The target is a bacterial CYTH domain-containing protein.

Target sequence: MAKEIERKFLVKSDSWRRLAEGKVYRQGYISTQKEATVRVRIAGNQGYLTMKGPSVKYSRSEFEYPIPIEDAQEMLDTLCEPPLIEKIRYRVEYGGLIWEIDEFDGVNKGLIIAEVELSDEQQQLELPIWIGEEVSDDPKYFNSNLVKHPFSQW

Starting minibinder sequence: MSEKEREERERDELAIRALKRLAKYIKKALEKNRKNKDSKDRFFSDEAYKNLEEFLPELEKKLEEMEKQ

Every complex described here is a computer model, and every binding outcome is a prediction drawn from such models rather than a measurement.

The first variant changes binder Lys32 to Glu, and predicted affinity rises. This helix 1 position only grazes the target, at Phe63 before and Tyr65 after, while binder Tyr25 and Phe44 lose packing against target Leu49 and Met51, respectively. The contacts do not explain the gain. Glu32 is kept, and this design becomes the current lead.

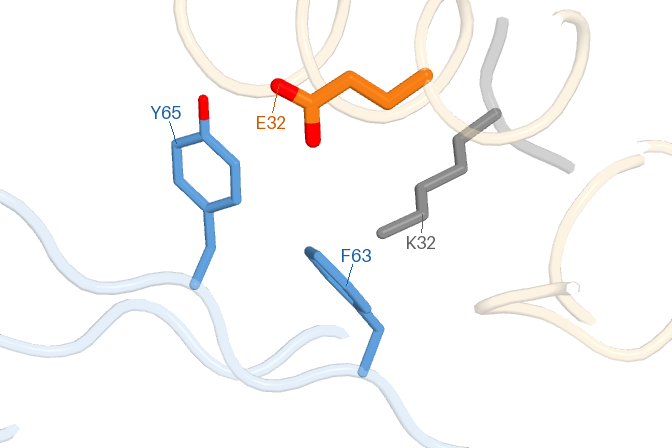
Lys32 to Glu near target Phe63 and Tyr65, with the old side chain gray, the new one orange and target residues blue. Throughout, dashed lines are the polar contacts of just the one model drawn; the text counts only contacts that most of the models share.

Next come three binder substitutions together: Arg21 to Lys, Leu52 to Phe and Glu58 to Lys. The combination is computed to be favorable. Lys21, in helix 1, preserves the salt bridges to target Asp71 and Glu74. In helix 2, Leu52 packed only against target Met51, whereas the larger Phe also reaches target Ala36 and Lys52. Position 58 gives up a faint touch on target Thr32 and Gln33. The packing lost by binder Tyr25 and Phe44 returns. This variant alone cannot apportion the credit, and all three substitutions are carried forward.

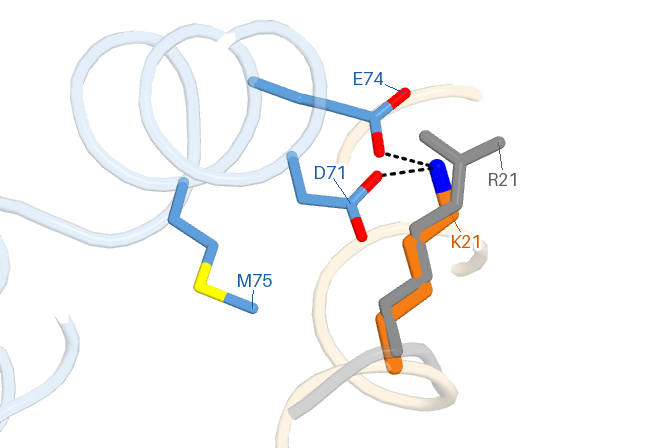
Arg21 to Lys beside target Asp71, Glu74 and Met75.

With binder Ser45 to Gly and Phe52 to Asn, predicted affinity falls sharply, and the model finds no reliable placement for the binder. In the current lead, the backbone of loop residue Ser45 hydrogen-bonds to target Ser61. Glycine may loosen that loop, and a small polar Asn is a poor stand-in for a ring against target Met51. Either could be responsible.

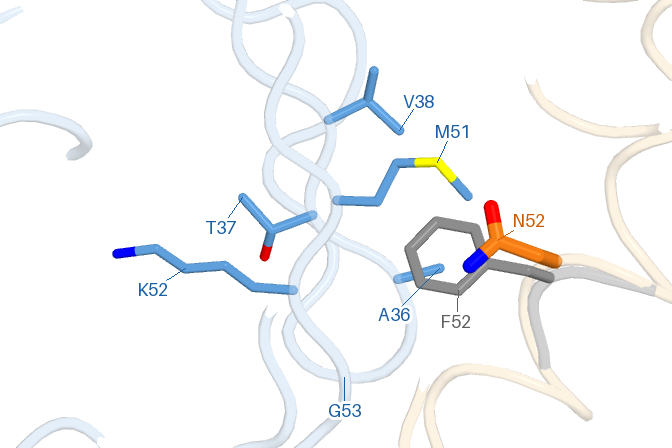
Phe52 to Asn, laid onto the earlier pose, near target Ala36, Met51 and Lys52.

Returning binder Phe52 to Leu, on its own, is computed to be strongly unfavorable. Leu touches target Met51 and Phe63 but misses Ala36 and Lys52. Nearby, binder Ser45 and Asn51 lose their hydrogen bonds, and binder Glu47 leaves target Pro54. This isolates the value of Phe52, whose broad ring probably helps seat the surrounding stretch of binder.

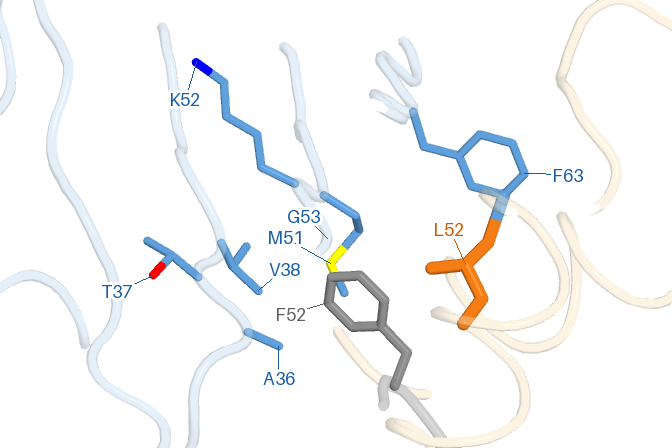
Phe52 to Leu among target Ala36, Met51, Lys52 and Phe63.

A variant with binder Tyr25 to Phe is predicted to bind far more weakly. From helix 1, Tyr25 packs against target Leu49, Tyr65, Ile67 and Met75 and hydrogen-bonds to Asp71. Phe lacks only the hydroxyl, yet the binder adopts a different pose, with the ring against target Ser31 and Val38. The hydroxyl may help specify where an otherwise nonpolar ring settles.

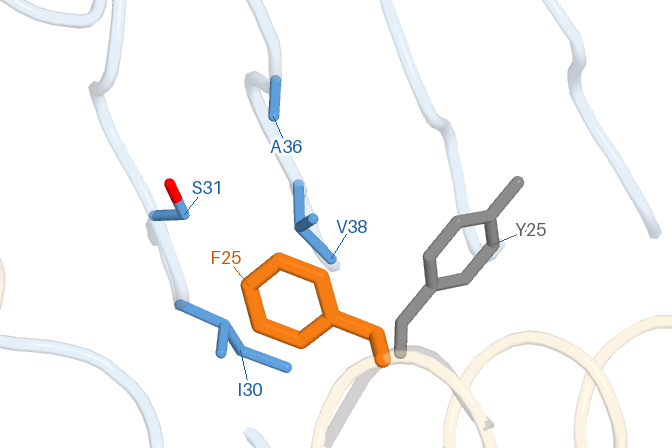
Tyr25 to Phe near target Ser31 and Val38, with the old binder laid onto the new pose.

Changing binder Lys21 back to Arg makes predicted affinity fall steeply and leaves the pose uncertain. The charge is conserved, and Arg bridged to target Asp71 and Glu74 in an earlier design, so the contacts offer no explanation. The preference for Lys may depend on the substitutions that arrived with it.

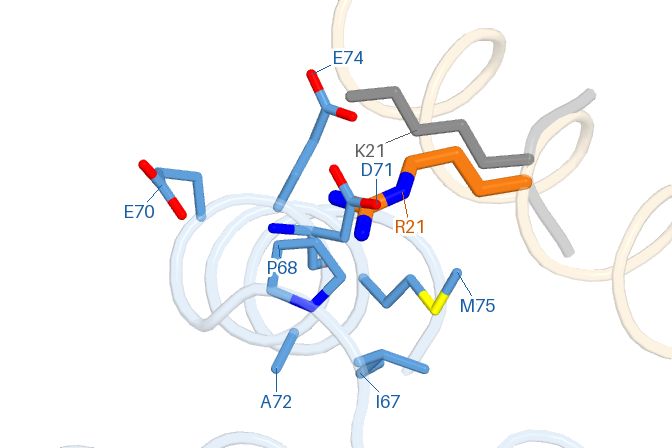
Lys21 to Arg, laid onto the earlier pose, beside target Asp71 and Glu74.

Binder Ile26 to Tyr, Ala48 to Gly and Asn51 to Tyr are together computed to be highly unfavorable, with no trustworthy complex. In the current lead, Ile26 rests on target Met51, Ala48 lies lightly against target Gly53, Pro54 and Ser61, and Asn51 hydrogen-bonds to the backbone of target Glu35. Two new rings may crowd the interface, and glycine may weaken helix 2, but these effects cannot be separated.

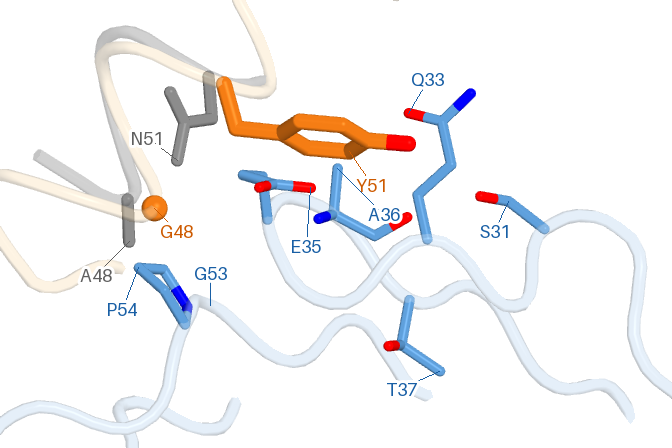
Asn51 to Tyr and Ala48 to Gly, laid onto the earlier pose, near target Glu35, Gly53 and Pro54.

For binder Phe52 to Met, predicted affinity falls a long way. Like Leu, Met contacts target Met51 and Phe63 while missing Ala36 and Lys52. The pose shifts, and binder Leu22 and Tyr25 lose some of their packing. Hydrophobicity alone seems insufficient here, since neither nonaromatic side chain reproduces the contacts of the flat ring.

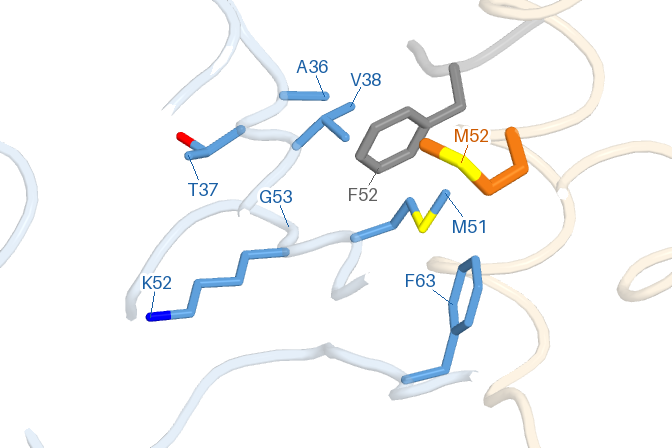
Phe52 to Met among target Ala36, Met51, Lys52 and Phe63.

The variant carrying binder Phe55 to Gln is predicted to bind more weakly. Phe55, one turn along helix 2 from Phe52, packs on target Ser31 and Val38. Gln merely brushes these residues, along with Gln33 and Ala36, so the likely cost is the loss of nonpolar cover over Val38.

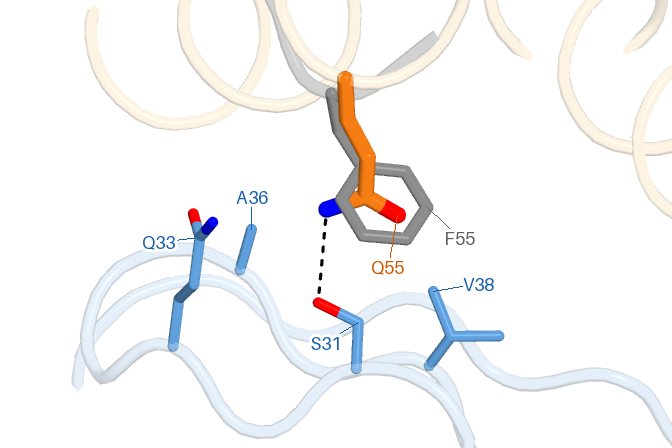
Phe55 to Gln near target Ser31, Gln33, Ala36 and Val38.

Binder Asn51 to Leu is computed to be unfavorable. Leu finds packing on target Lys34, Ala36 and Pro54, but its side chain cannot hydrogen-bond to the backbone of target Glu35. Binder Phe55 also comes away from target Ser31 and Val38. This target loop appears to suit a small polar partner better than added nonpolar surface.

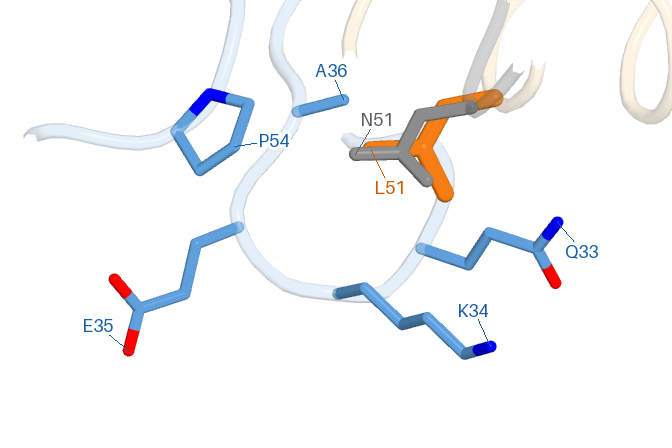
Asn51 to Leu beside target Lys34, Glu35, Ala36 and Pro54.

When binder Ala18 is changed to Tyr, predicted affinity falls drastically and no dependable pose emerges. Ala18 sits where helix 1 meets a target helix, against Glu74, Met75 and Leu79. A methyl group lets two helices approach closely, and a tyrosine ring probably has no room.

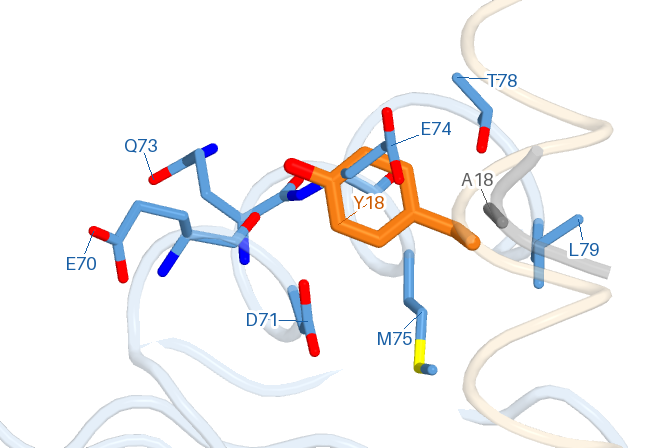
Ala18 to Tyr, laid onto the earlier pose, against target Glu74, Met75 and Leu79.

Another variant combines binder Ala15 to Pro, Leu22 to Tyr and Glu32 to Met, and it is predicted to bind much more weakly. Tyr22 keeps target Ile30 and Leu79 but trades Leu49 for Val38, which binder Phe55 no longer packs against. Met32 settles on target Phe63, while Pro15 only skims target Leu79. Crowding by the tyrosine and distortion of helix 1 by the proline are both plausible causes.

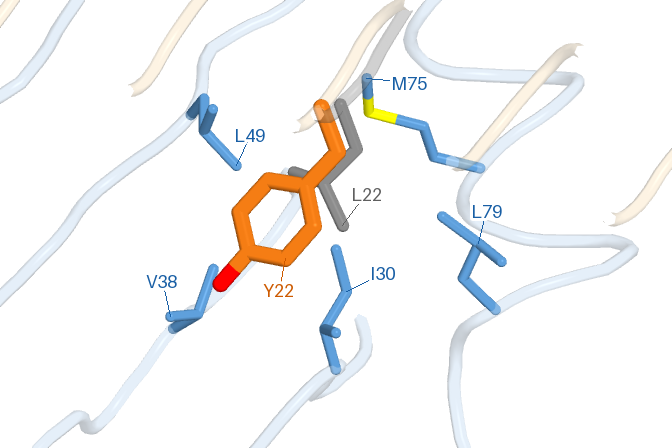
Leu22 to Tyr among target Ile30, Val38, Leu49 and Leu79.

Pairing binder Arg17 to Glu with Phe44 to Thr is computed to be very unfavorable, and the binder cannot be placed with confidence. Arg17 forms a salt bridge with target Glu74, which Glu would be expected to repel. Phe44 reaches from the loop onto target Met51 and Phe63, a surface Thr may be too small to cover. Their separate costs are unknown.

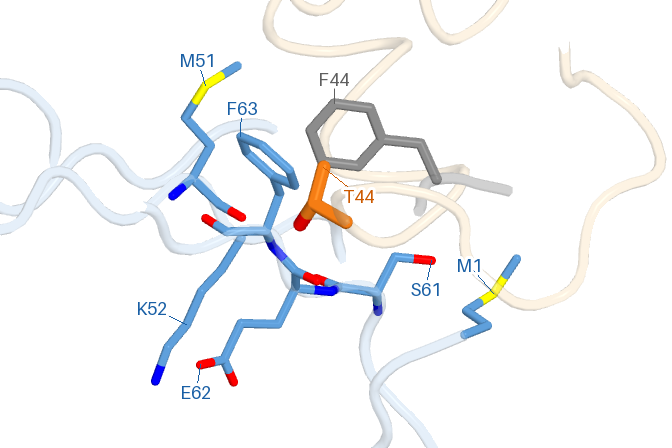
Phe44 to Thr, laid onto the earlier pose, near target Met51 and Phe63.

With binder Ala15 to Lys and Asn33 to Ala, predicted affinity rises. Ala15 scarcely reached target Thr78 and Leu79, whereas Lys packs on Leu79, presumably through its hydrocarbon stem. Position 33 has no stable target contact in either form, though Ala may steady helix 1. Binder Phe43 gains a backbone-to-backbone hydrogen bond with target Glu62, while binder Ala18 loses target Met75. Neither substitution is isolated, and both enter the current lead.

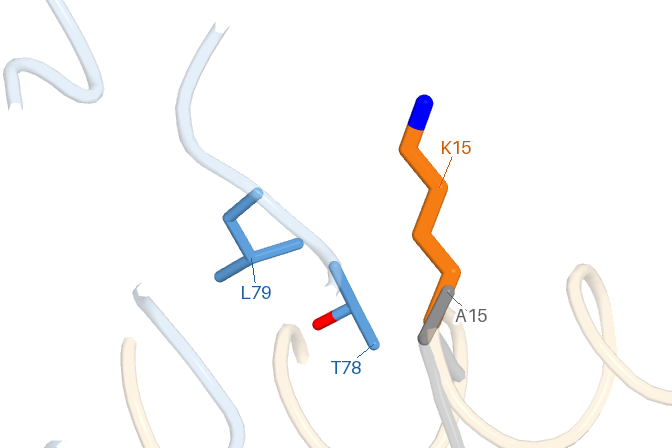
Ala15 to Lys beside target Thr78 and Leu79.

Binder Ile26 to Phe and Phe43 to Pro leave predicted affinity about the same. Phe26 extends from target Met51 to Val38 and Leu49, although binder Tyr25 loses packing on Leu49 and Tyr65. Pro43 gives up the bond to target Glu62 and the packing on Phe63, instead touching Ala2 and forming a backbone hydrogen bond to Ser61. Gains and losses may cancel, and neither substitution is kept.

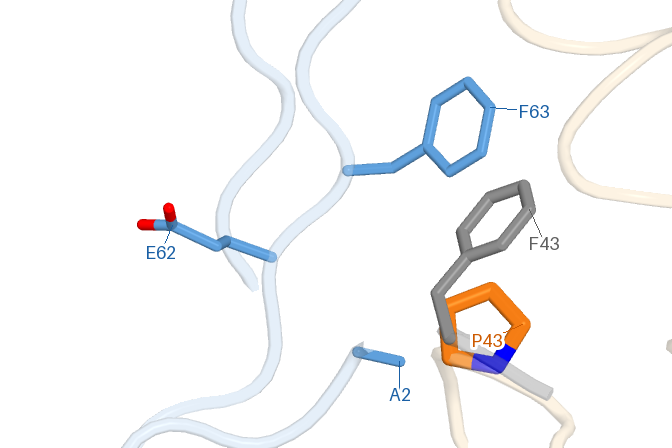
Phe43 to Pro near target Ala2, Glu62 and Phe63.

Combining binder Tyr25 to Phe with Phe52 to Glu gives a large fall in predicted affinity. This time Phe25 stays among target Leu49, Tyr65, Ile67 and Met75, but without the hydrogen bonds to Asp71 and Tyr65. Glu52 retains only target Met51, placing a charge against a nonpolar side chain. Both changes probably hurt, in line with the single substitutions at these positions.

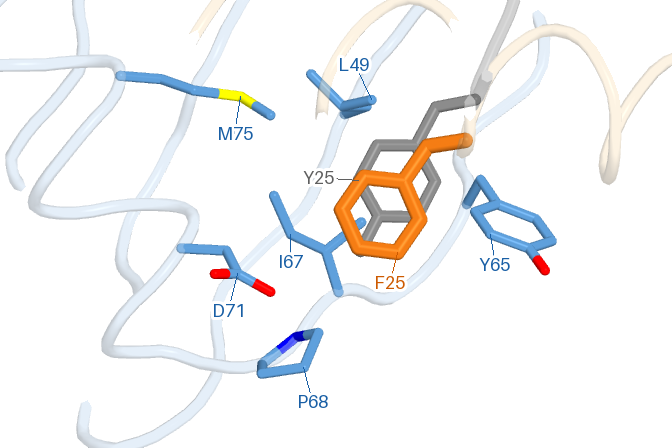
Tyr25 to Phe among target Leu49, Tyr65, Ile67, Asp71 and Met75.

A variant with binder Lys15 to His and Lys21 to His is predicted to bind far more weakly, and its pose is unresolved. Histidine is shorter than lysine and mostly uncharged at neutral pH. It may fail to sustain the salt bridges from position 21 to target Asp71 and Glu74, the packing from position 15 on target Leu79, or both.

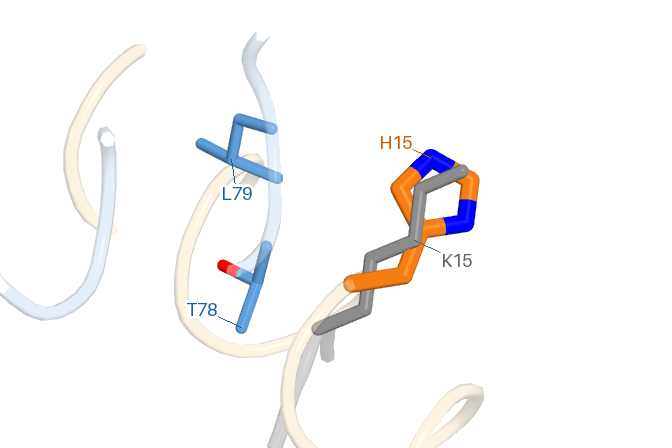
Lys15 to His, laid onto the earlier pose, near target Thr78 and Leu79.

Binder Leu19 to Met and Asn36 to Leu are computed to be roughly neutral. Met packs on target Leu79 as Leu did, position 36 makes no lasting target contact either way, and binder Ala18 regains target Met75. One nonpolar side chain apparently serves in place of the other, and the current lead stands.

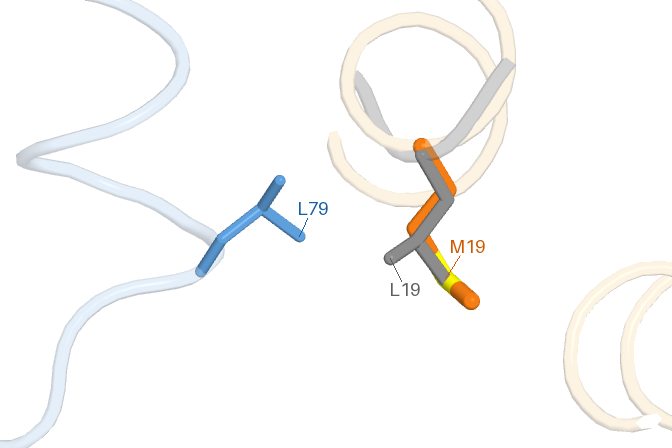
Leu19 to Met against target Leu79.

The best design overall therefore carries Ala15 to Lys, Arg21 to Lys, Lys32 to Glu, Asn33 to Ala, Leu52 to Phe and Glu58 to Lys. It is predicted to bind much more tightly than the starting design, with a confidently modelled interface.

Final sequence: MSEKEREERERDELKIRALKKLAKYIKKALEEARKNKDSKDRFFSDEAYKNFEEFLPKLEKKLEEMEKQ

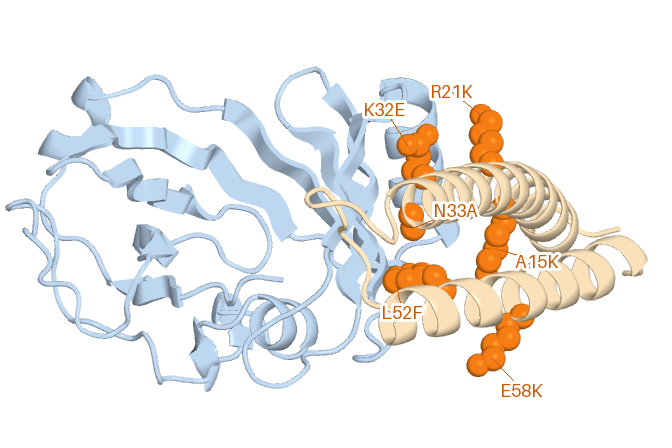
The whole final complex, with the target pale blue, the binder pale orange and side chains that differ from the start as orange spheres.

For this target, the predictions favor a binder whose helix 1 combines positive charge with close nonpolar packing. Binder Arg17 and Lys21 meet the acidic target pair Asp71 and Glu74, a small Ala18 allows close approach, and Lys15, Leu or Met at 19, and Leu22 cover target Leu79. Binder Tyr25 supplies both a ring for the patch around target Leu49 and Ile67 and a hydroxyl for Asp71.

From the loop and helix 2, the predictions favor Phe44 and especially Phe52 over target Met51, Phe55 over target Val38, and a polar Asn51 for the backbone of target Glu35. They argue against bulk at binder position 18, removing the hydroxyl at 25, returning to Arg at 21 in this setting, Leu at 51, Gln at 55, and nonaromatic residues at 52. Proline or glycine within the helices and an acid facing target Glu74 also call for caution, though they were tried only alongside other substitutions.